Mutating a minibinder against a Chloroflexota rRNA methyltransferase

The binder covered a mostly helical surface of an rRNA (guanine-N(2)-)-methyltransferase from unclassified Chloroflexota, where hydrophobic side chains lie among charged ones. All structures and outcomes here came from computer prediction, with nothing measured in a laboratory.

Target sequence: MRQHPGARVLDATAGLGRDSVIAALLGCTVIACERSPVVAWLLRDGLERAAAEPALAVAVARITLHAADAREVMAGLSEADRPDVVIVDPMFPERRKAALVKKEMQLLHRLLGADEEPEALLAAALRCTSRRVVVKRPGDAPPLEGPRPDLVIPGKTARYDIYLAHAGG

Starting binder, 65 residues: MNKAAKLLLKLLKRLVEKGKEAVKKFPDKEKKKMRENFEEIIDAMDLSESDKKKLYSAFNKLMNV

Structure prediction before any mutation:
Amino acid sequence: MRQHPGARVLDATAGLGRDSVIAALLGCTVIACERSPVVAWLLRDGLERAAAEPALAVAVARITLHAADAREVMAGLSEADRPDVVIVDPMFPERRKAALVKKEMQLLHRLLGADEEPEALLAAALRCTSRRVVVKRPGDAPPLEGPRPDLVIPGKTARYDIYLAHAGG
Amino acid sequence: MNKAAKLLLKLLKRLVEKGKEAVKKFPDKEKKKMRENFEEIIDAMDLSESDKKKLYSAFNKLMNV
């Protein structure tokens, strides 16, 4: 999904930081939220190393990491600090065969038994965002329960369900 | 060792090196859950006994931080 330079992004499911770093490289300021203490420690370490790389240092400076539940972070934001975009990337359904896992984050999630509440996270994101929420889904998955997306954009490896903020209520 | 097992070993070593402060703070209940999940992952992989020993060694180091 296209992000505008200078936009304020909240990554509600930061994980190991891929989406947050991409958004920061594009010029966004990013609030990155990760509720798992173990994953947040790994993310912090990765960001510290990236800050030492000249090609990434400016982008990493745009990222503020909260090792906390994104719903709590969003509830604590002032009106002036509301993000333009909230990104939600809930985990795919559990794979039965660990030998087929190709992504480090999927394996971390399975090892840690991550407990996700994606519908509650979407609801919080919709209350928080000033413009839109972007939910990343597998192409063949149903949308999250709750409000319907306003726009659905297919991508190469994922589908993006876009929810527009209610203008003026 | 298959690709998923190599990834798991790398991950466990990183957690020992970089994530131990967070793992130390886990309640015993969460550590028990991690062990159960780890055992399920290992059982699902078709691994030699030698490969299983390597992964258990790394996991046990993590649990003892």
């Amino acid at each position: 999904m296209r992000q505008h330079p200078g936009a304020r992004v909240l990554d509600a499911t930061a994980g190991l930081g891929r989406d947050s770093v991409i958004a920061a490289l594009l010029g966004c300021t990013v609030i990155a939220c990760e509720r798992s203490p173990v994953v947040a420690w790994l993310l912090r370490d990765g960001l510290e190393r990236a800050a030492a790389e000249p090609a990434l240092a400016v982008a990493v400076a745009r990222i503020t990491l909260h090792a906390a539940d994104a719903r709590e972070v969003m509830a604590g934001l002032s009106e002036a600090d509301r993000p333009d975009v909230v990104i939600v990337d809930p985990m795919f359904p559990e794979r039965r065969k660990a030998a087929l896992v190709k992504k480090e984050m999927q394996l971390l999630h399975r090892l840690l038994g991550a407990d996700e509440e994606p519908e509650a996270l979407l609801a919080a994101a919709l209350r928080c965002t000033s413009r839109r929420v972007v939910v990343k889904r597998p192409g063949d998955a149903p949308p999250l329960e709750g409000p319907r997306p306003d726009l659905v954009i297919p991508g190469k490896t994922a589908r993006y369900d876009i929810y527009l903020a209610h203008a003026g209520g | 060792m298959n690709k998923a097992a190599k990834l798991l070993l790398k991950l466990l070593k990183r957690l020992v090196e970089k994530g131990k402060e967070a793992v130390k703070k886990f309640p015993d209940k969460e550590k028990k859950k991690m062990r159960e999940n780890f055992e399920e992952i290992i059982d699902a992989m078709d691994l030699s006994e030698s490969d299983k020993k390597k992964l258990y060694s790394a996991f046990n180091k993590l649990m003892n931080v």

The binder had three helices and met the target mainly through the first two. Every mutation below was in the binder, and each round was built on, and compared with, the current lead.

Round 1 combined L11H and F59M. Leu11, in the first helix, lay against the target's Glu104, Leu107 and Leu108, while Phe59, in the third, grazed target Leu111. Predicted affinity was lower, and no reliable pose emerged. A polar histidine may have suited those leucines poorly.

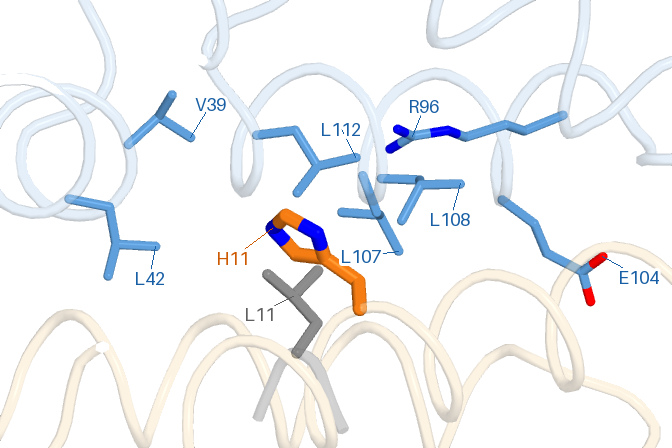
L11H near target Glu104, Leu107 and Leu108, with the old side chain gray, the new one orange and the target's residues blue. Here and below, any dashes link polar atoms that lie close in one sampled model; a bond that most other predictions lack is treated as absent in the text.

Round 2 tried L7W and L11R. Both leucines touched the target's Glu104 and Leu107, and Leu7 also reached Lys102 and Lys103. The variant ranked lower and could not be placed with confidence. As with histidine, a polar side chain at position 11 was a plausible cause.

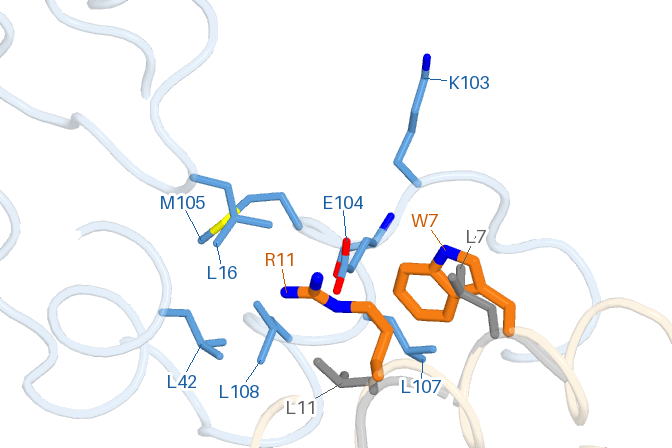
L7W and L11R laid onto the earlier pose, near target Glu104, Leu107 and Leu108.

Round 3 introduced K18N and F26L. Lys18 formed a salt bridge with target Asp45 but sat near the like-charged Arg49; Phe26, in a loop, covered target Pro37 and Val38. This better predicted binder became the current lead. Asn18 touched the target's Trp41 and Asp45, and Leu26 kept Val38. Relief of charge repulsion may have outweighed the lost salt bridge in this pose, though neither mutation was isolated.

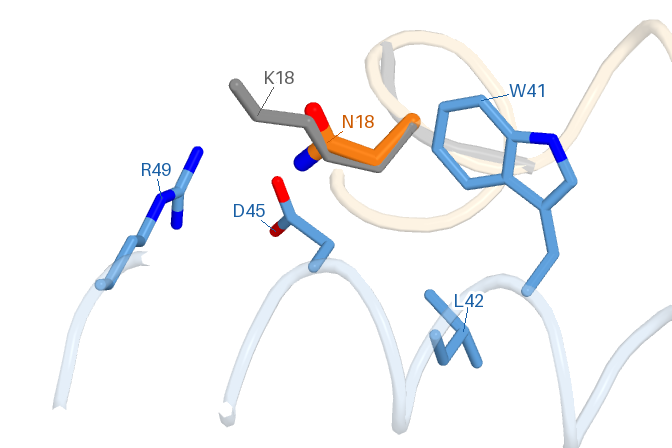
K18N beside target Trp41, Asp45 and Arg49.

Round 4 paired A22I, at a first-helix alanine touching the target's Val38 and Trp41, with L62F, which had no lasting target contact. The pair was expected to hurt, and the pose became uncertain. Isoleucine may have been too large here, or Phe62 may have disturbed the binder's fold.

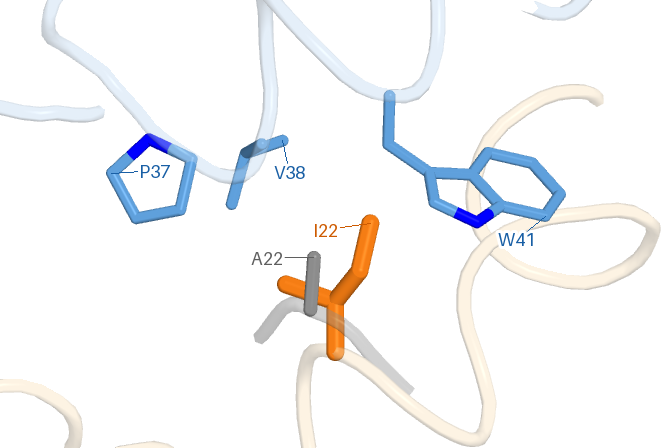
A22I beside target Pro37, Val38 and Trp41.

In round 5 came N18F and N37L. Asn18 rested on the target's Trp41 and Asp45, and Asn37, in the second helix, hydrogen-bonded to the backbone of target Arg110 and Leu111. Predicted affinity was far lower, with no dependable pose. Leucine cannot make those side-chain hydrogen bonds, and phenylalanine may have been a poor neighbour for the aspartate.

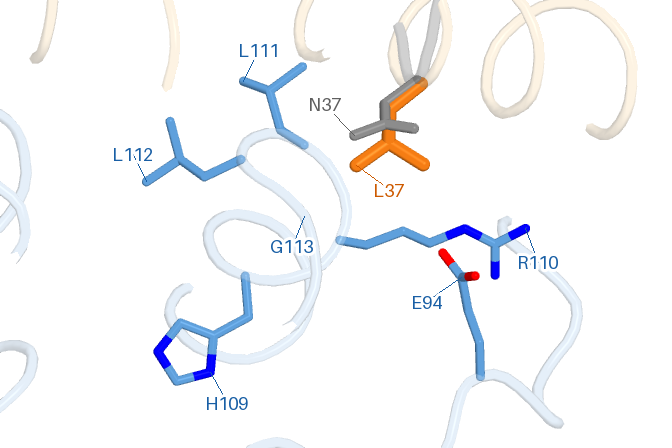
N37L laid onto the earlier pose, near target Arg110 and Leu111.

Round 6 changed that same backbone-bonding asparagine, N37Q, alongside I41Y. Ile41 nestled against the target's Ala98, Leu107, Arg110 and Leu111. The variant ranked far lower and lacked a trustworthy placement. Glutamine's extra length might have spoiled the hydrogen bonds, or tyrosine might have crowded the site.

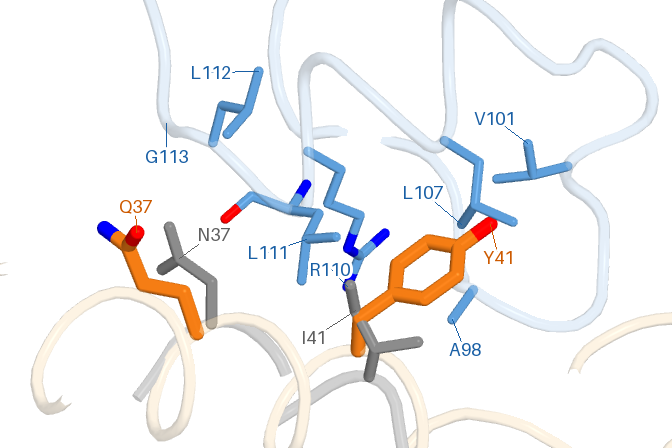
I41Y and N37Q laid onto the earlier pose, near target Leu107, Arg110 and Leu111.

Round 7 joined L7W to R14Y. Leu7 touched the target's Lys103, Glu104 and Leu107; Arg14 touched target Leu42 and formed a salt bridge with Glu104. Predicted affinity was higher, and this became the current lead. The pose shifted. Trp7 covered the target's Glu104, Leu107 and Leu108, while Tyr14 lay on Trp41 and Leu42 and hydrogen-bonded to Asp45 and Arg49. Binder Leu11 traded target Glu104 for Leu42, and binder Leu15 gained Val38 and Trp41. The two aromatics probably buried more hydrophobic surface, which cast further suspicion on L11R in round 2.

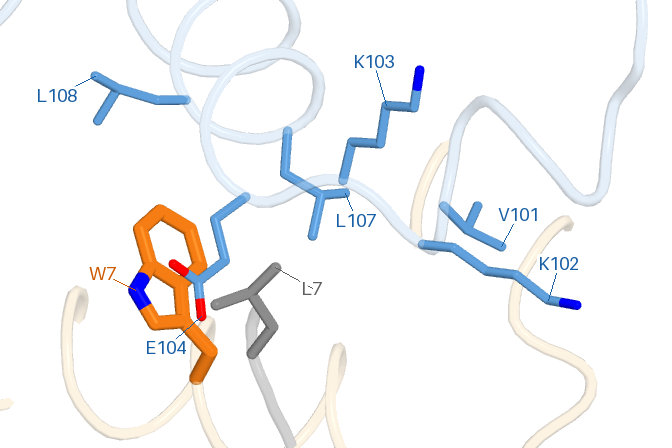
L7W near target Glu104, Leu107 and Leu108.

Round 8 tested Y14A, at that tyrosine, with F38L, at a second-helix phenylalanine resting on target Leu111. It was a much poorer predicted binder. Leu38 kept its contact, but Ala14 only brushed target Trp41, and the salt bridge from binder Lys33 to target Asp115 disappeared. Losing both the tyrosine's ring and its hydroxyl probably explained part of the drop.

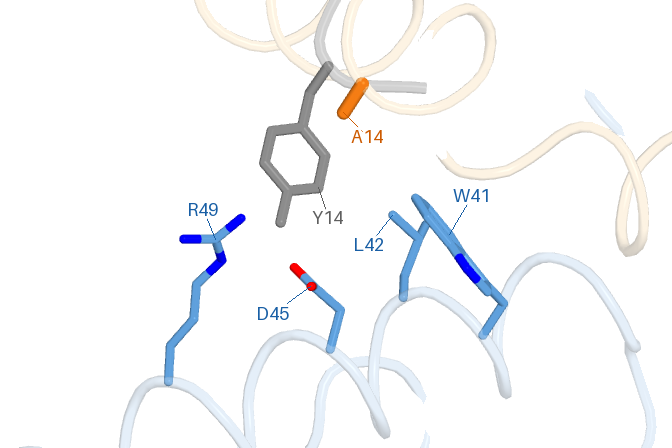
Y14A beside target Trp41, Leu42, Asp45 and Arg49.

Round 9 brought A22W and L26Y, where Ala22 touched target Trp41 and Leu26 covered target Pro37 and Val38. The pair was expected to hurt badly, and no convincing pose was found. Two large rings may have overfilled this end of the interface.

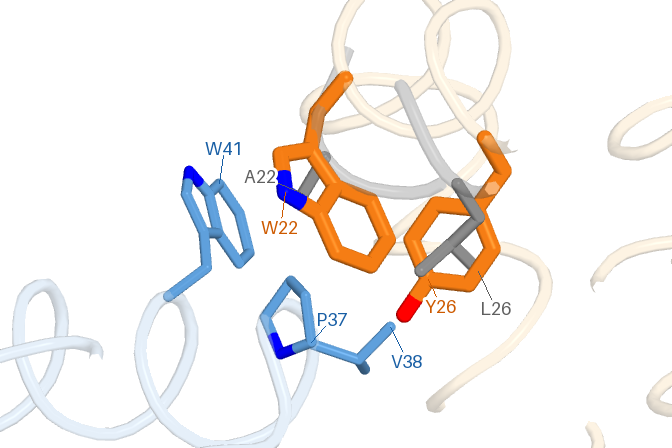
A22W and L26Y near target Pro37, Val38 and Trp41.

Round 10 made L15R and A22L. First-helix Leu15 sat among the target's Val38, Trp41 and Leu42, and Ala22 also met Trp41. The design ranked far lower, its placement unresolved. Burying a charge in that hydrophobic cluster was likely costly, and Leu22 may have added crowding.

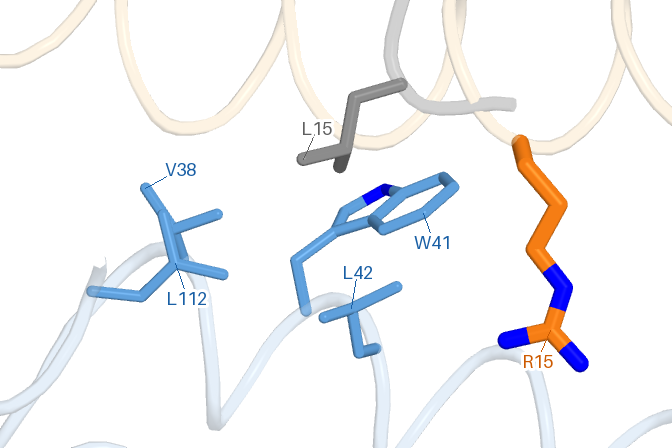
L15R laid onto the earlier pose, among target Val38, Trp41 and Leu42.

Round 11 combined Y14M, at the tyrosine bonded to target Asp45 and Arg49, with K33W, at the second-helix lysine paired with target Asp115. Predicted affinity was much lower, and the pose was unreliable. Neither replacement could reproduce the old polar interactions, so either could have been responsible.

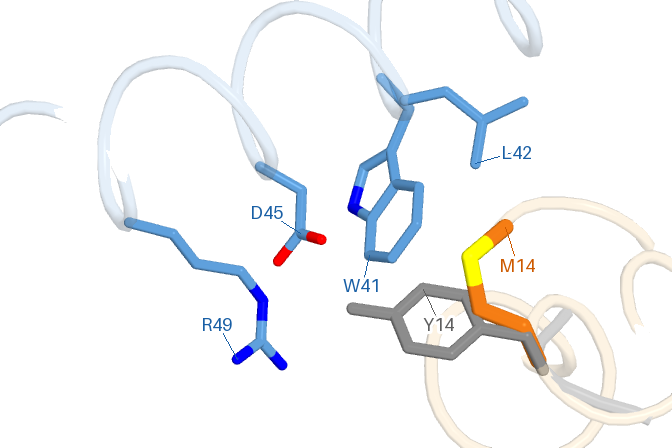
Y14M laid onto the earlier pose, near target Trp41, Asp45 and Arg49.

For round 12 the mutations were W7T and V23F. Trp7 spanned the target's Glu104, Leu107 and Leu108, and first-helix Val23 touched target Val38. This was a far poorer predicted binder. In a shifted pose, Thr7 missed Leu108, Phe23 hardly reached Val38, and binder Leu11 and Leu15 both lost contacts. Threonine was perhaps too small to hold this end of the helix in place.

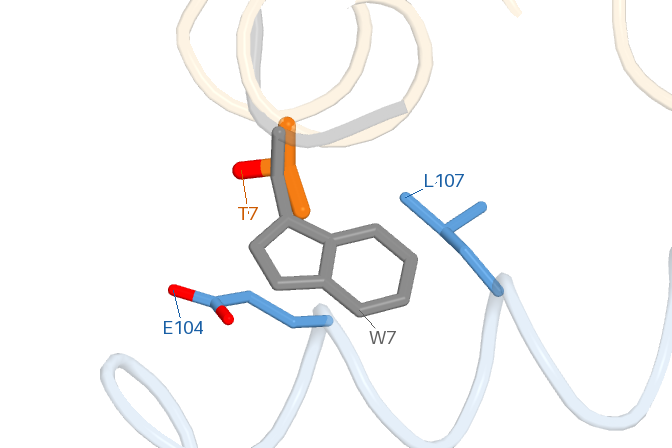
W7T near target Glu104 and Leu107, with the old binder laid onto the new pose.

Round 13 tried N2D, in a loop with no persistent target contact, and N18K, which restored the original lysine where Asn18 touched target Trp41. The variant ranked higher and took over as the current lead. Asp2 stayed clear, Lys18 lay on Trp41, and binder Tyr14 lost its bond to target Arg49. These contacts did not explain the gain, though lysine no longer showed its earlier unfavourable approach to Arg49.

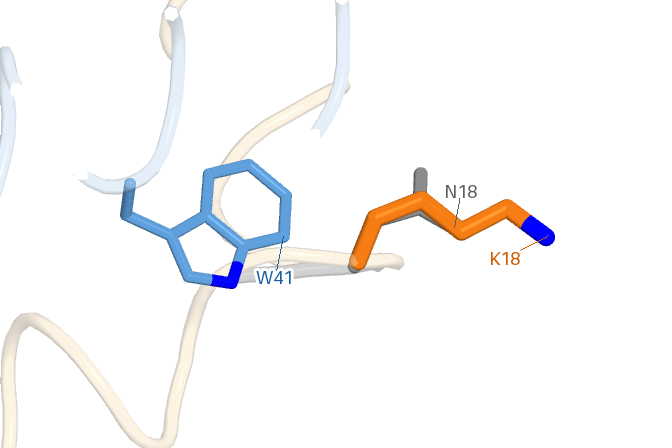
N18K beside target Trp41.

Round 14 paired K18R, at the lysine on target Trp41, with F59H, at the phenylalanine skimming target Leu111. Together they were expected to hurt greatly, and no pose could be trusted. The sparse contacts gave no explanation, but both variants that replaced Phe59 had ranked lower, so it may have supported the binder's fold.

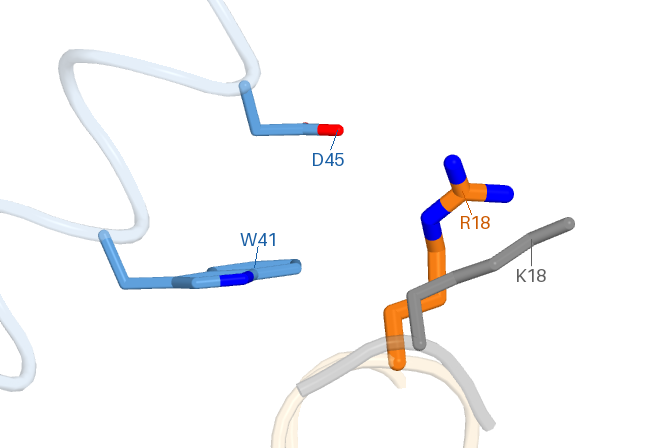
K18R laid onto the earlier pose, near target Trp41 and Asp45.

Round 15 tested A4L and L15R. Ala4, early in the first helix, just reached target Leu107; Leu15 lay against the target's Val38, Leu42 and Leu112. Predicted affinity was far lower, again without a settled pose. A second large loss involving Arg15 strengthened the inference that this site needed a nonpolar residue.

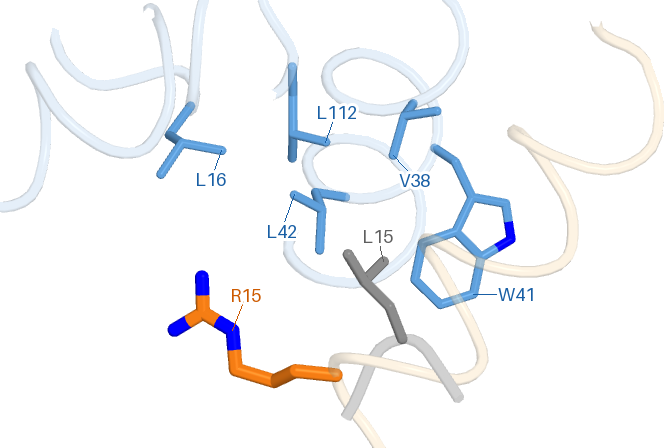
L15R laid onto the earlier pose, among target Val38, Leu42 and Leu112.

Round 16 made L12I and A22V in the first helix, where Leu12 grazed target Leu111 and Ala22 touched target Trp41. The pair was expected to help and was carried into the current lead. Ile12 remained marginal, while Val22 reached the target's Pro37, Val38 and Trp41, and binder Val23 lost its Val38 contact. Valine plausibly filled a space too tight for isoleucine, leucine or tryptophan, although none was tested alone.

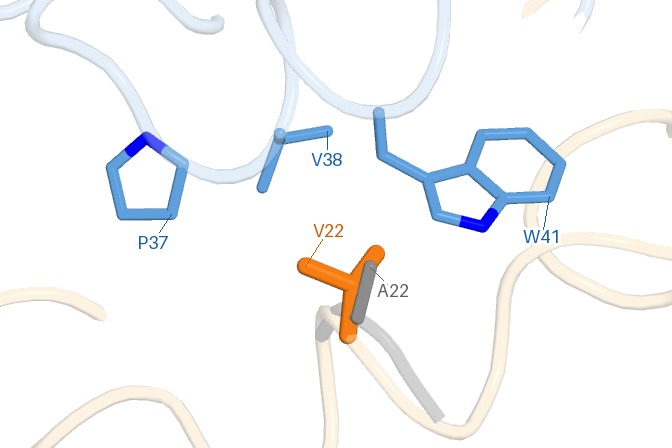
A22V beside target Pro37, Val38 and Trp41.

Round 17 introduced V16A and K32A, in the first and second helices, at residues with no regular target contact. Predicted affinity was essentially unchanged, and the current lead stayed. Both alanines remained off the interface, presumably why they mattered little, though binder Val23 regained target Val38.

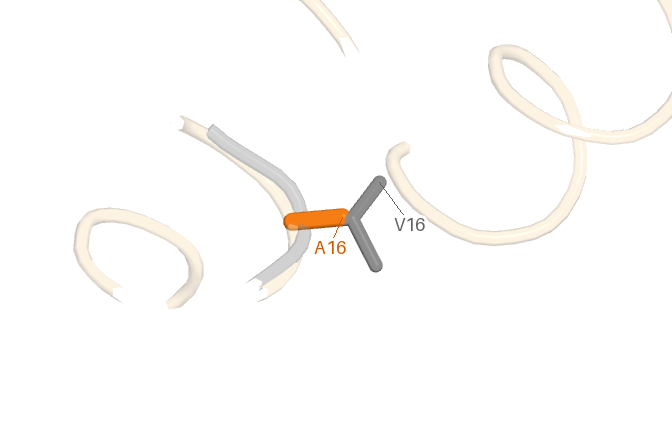
V16A, with no target residue close enough to draw.

Round 18 combined K3L, away from the target, with F38L, at the phenylalanine on target Leu111. The design ranked lower. Leu3 made no lasting contact and Leu38 still touched Leu111, so the contacts alone did not account for it. The larger ring may have filled that space better.

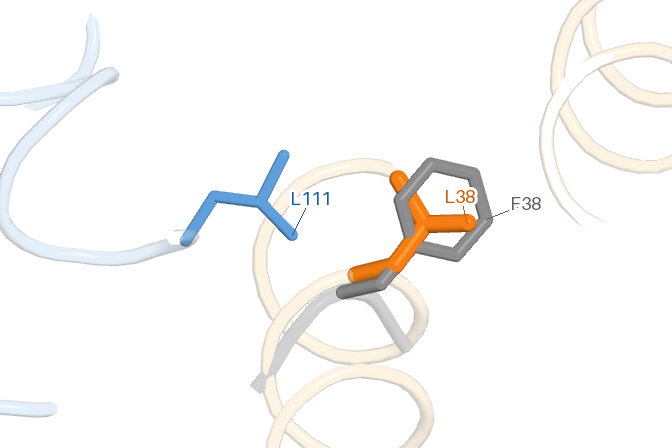
F38L beside target Leu111.

Round 19 put K3L with K10E, both at first-helix lysines that made no sustained target contact. The variant ranked about level and was not kept. Neither new residue engaged the target. This apparent tolerance of K3L pointed to F38L as the cause of the previous round's loss.

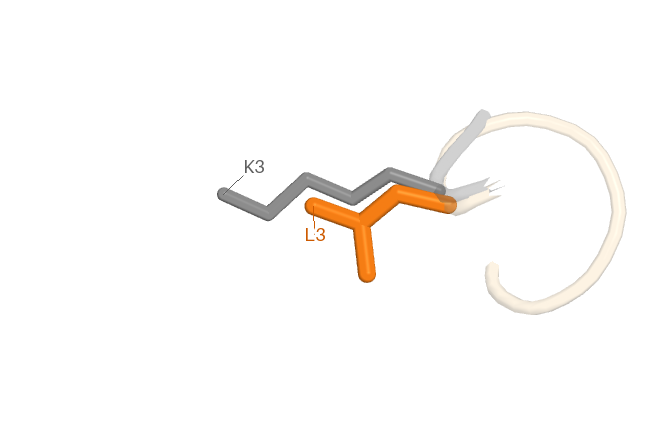
K3L, with no target residue close enough to draw.

The best design overall came from round 16 and carried N2D, L7W, L12I, R14Y, A22V and F26L. It ranked far higher than the start, with a confidently modelled interface.

Final binder: MDKAAKWLLKLIKYLVEKGKEVVKKLPDKEKKKMRENFEEIIDAMDLSESDKKKLYSAFNKLMNV

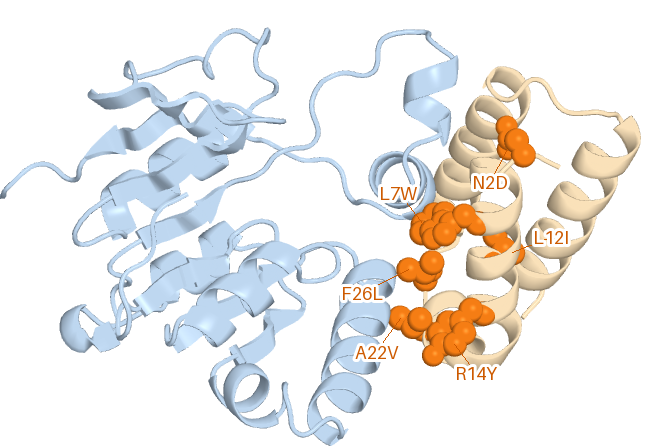
The final complex, with the target pale blue, the binder pale orange and side chains that differ from the start as orange spheres.

The predictions favoured a binder that covered two hydrophobic patches and made polar contacts at their edges. On the target's Pro37, Val38, Trp41 and Leu42, they favoured leucines at binder positions 11 and 15, a compact valine at 22, and a tyrosine at 14, whose hydroxyl reached target Asp45 and Arg49 in the final model. Binder Lys18 and Leu26 completed that side, with less clear preferences.

On the target's Leu107, Leu108, Leu111 and Leu112, they favoured the binder's aromatic Trp7 and Phe38, alongside Ile41 and the unvaried Met34 and Met45. At the rim, binder Asn37 bonded to the backbone of target Arg110, and binder Lys33 paired with target Asp115. Because mutations came in pairs, individual preferences remained inferences, but the predictions argued against polar or charged residues at binder positions 11 and 15, anything larger than valine at 22, shrinking the aromatics at 7, 14 and 38, and replacing the polar contacts at 33 and 37.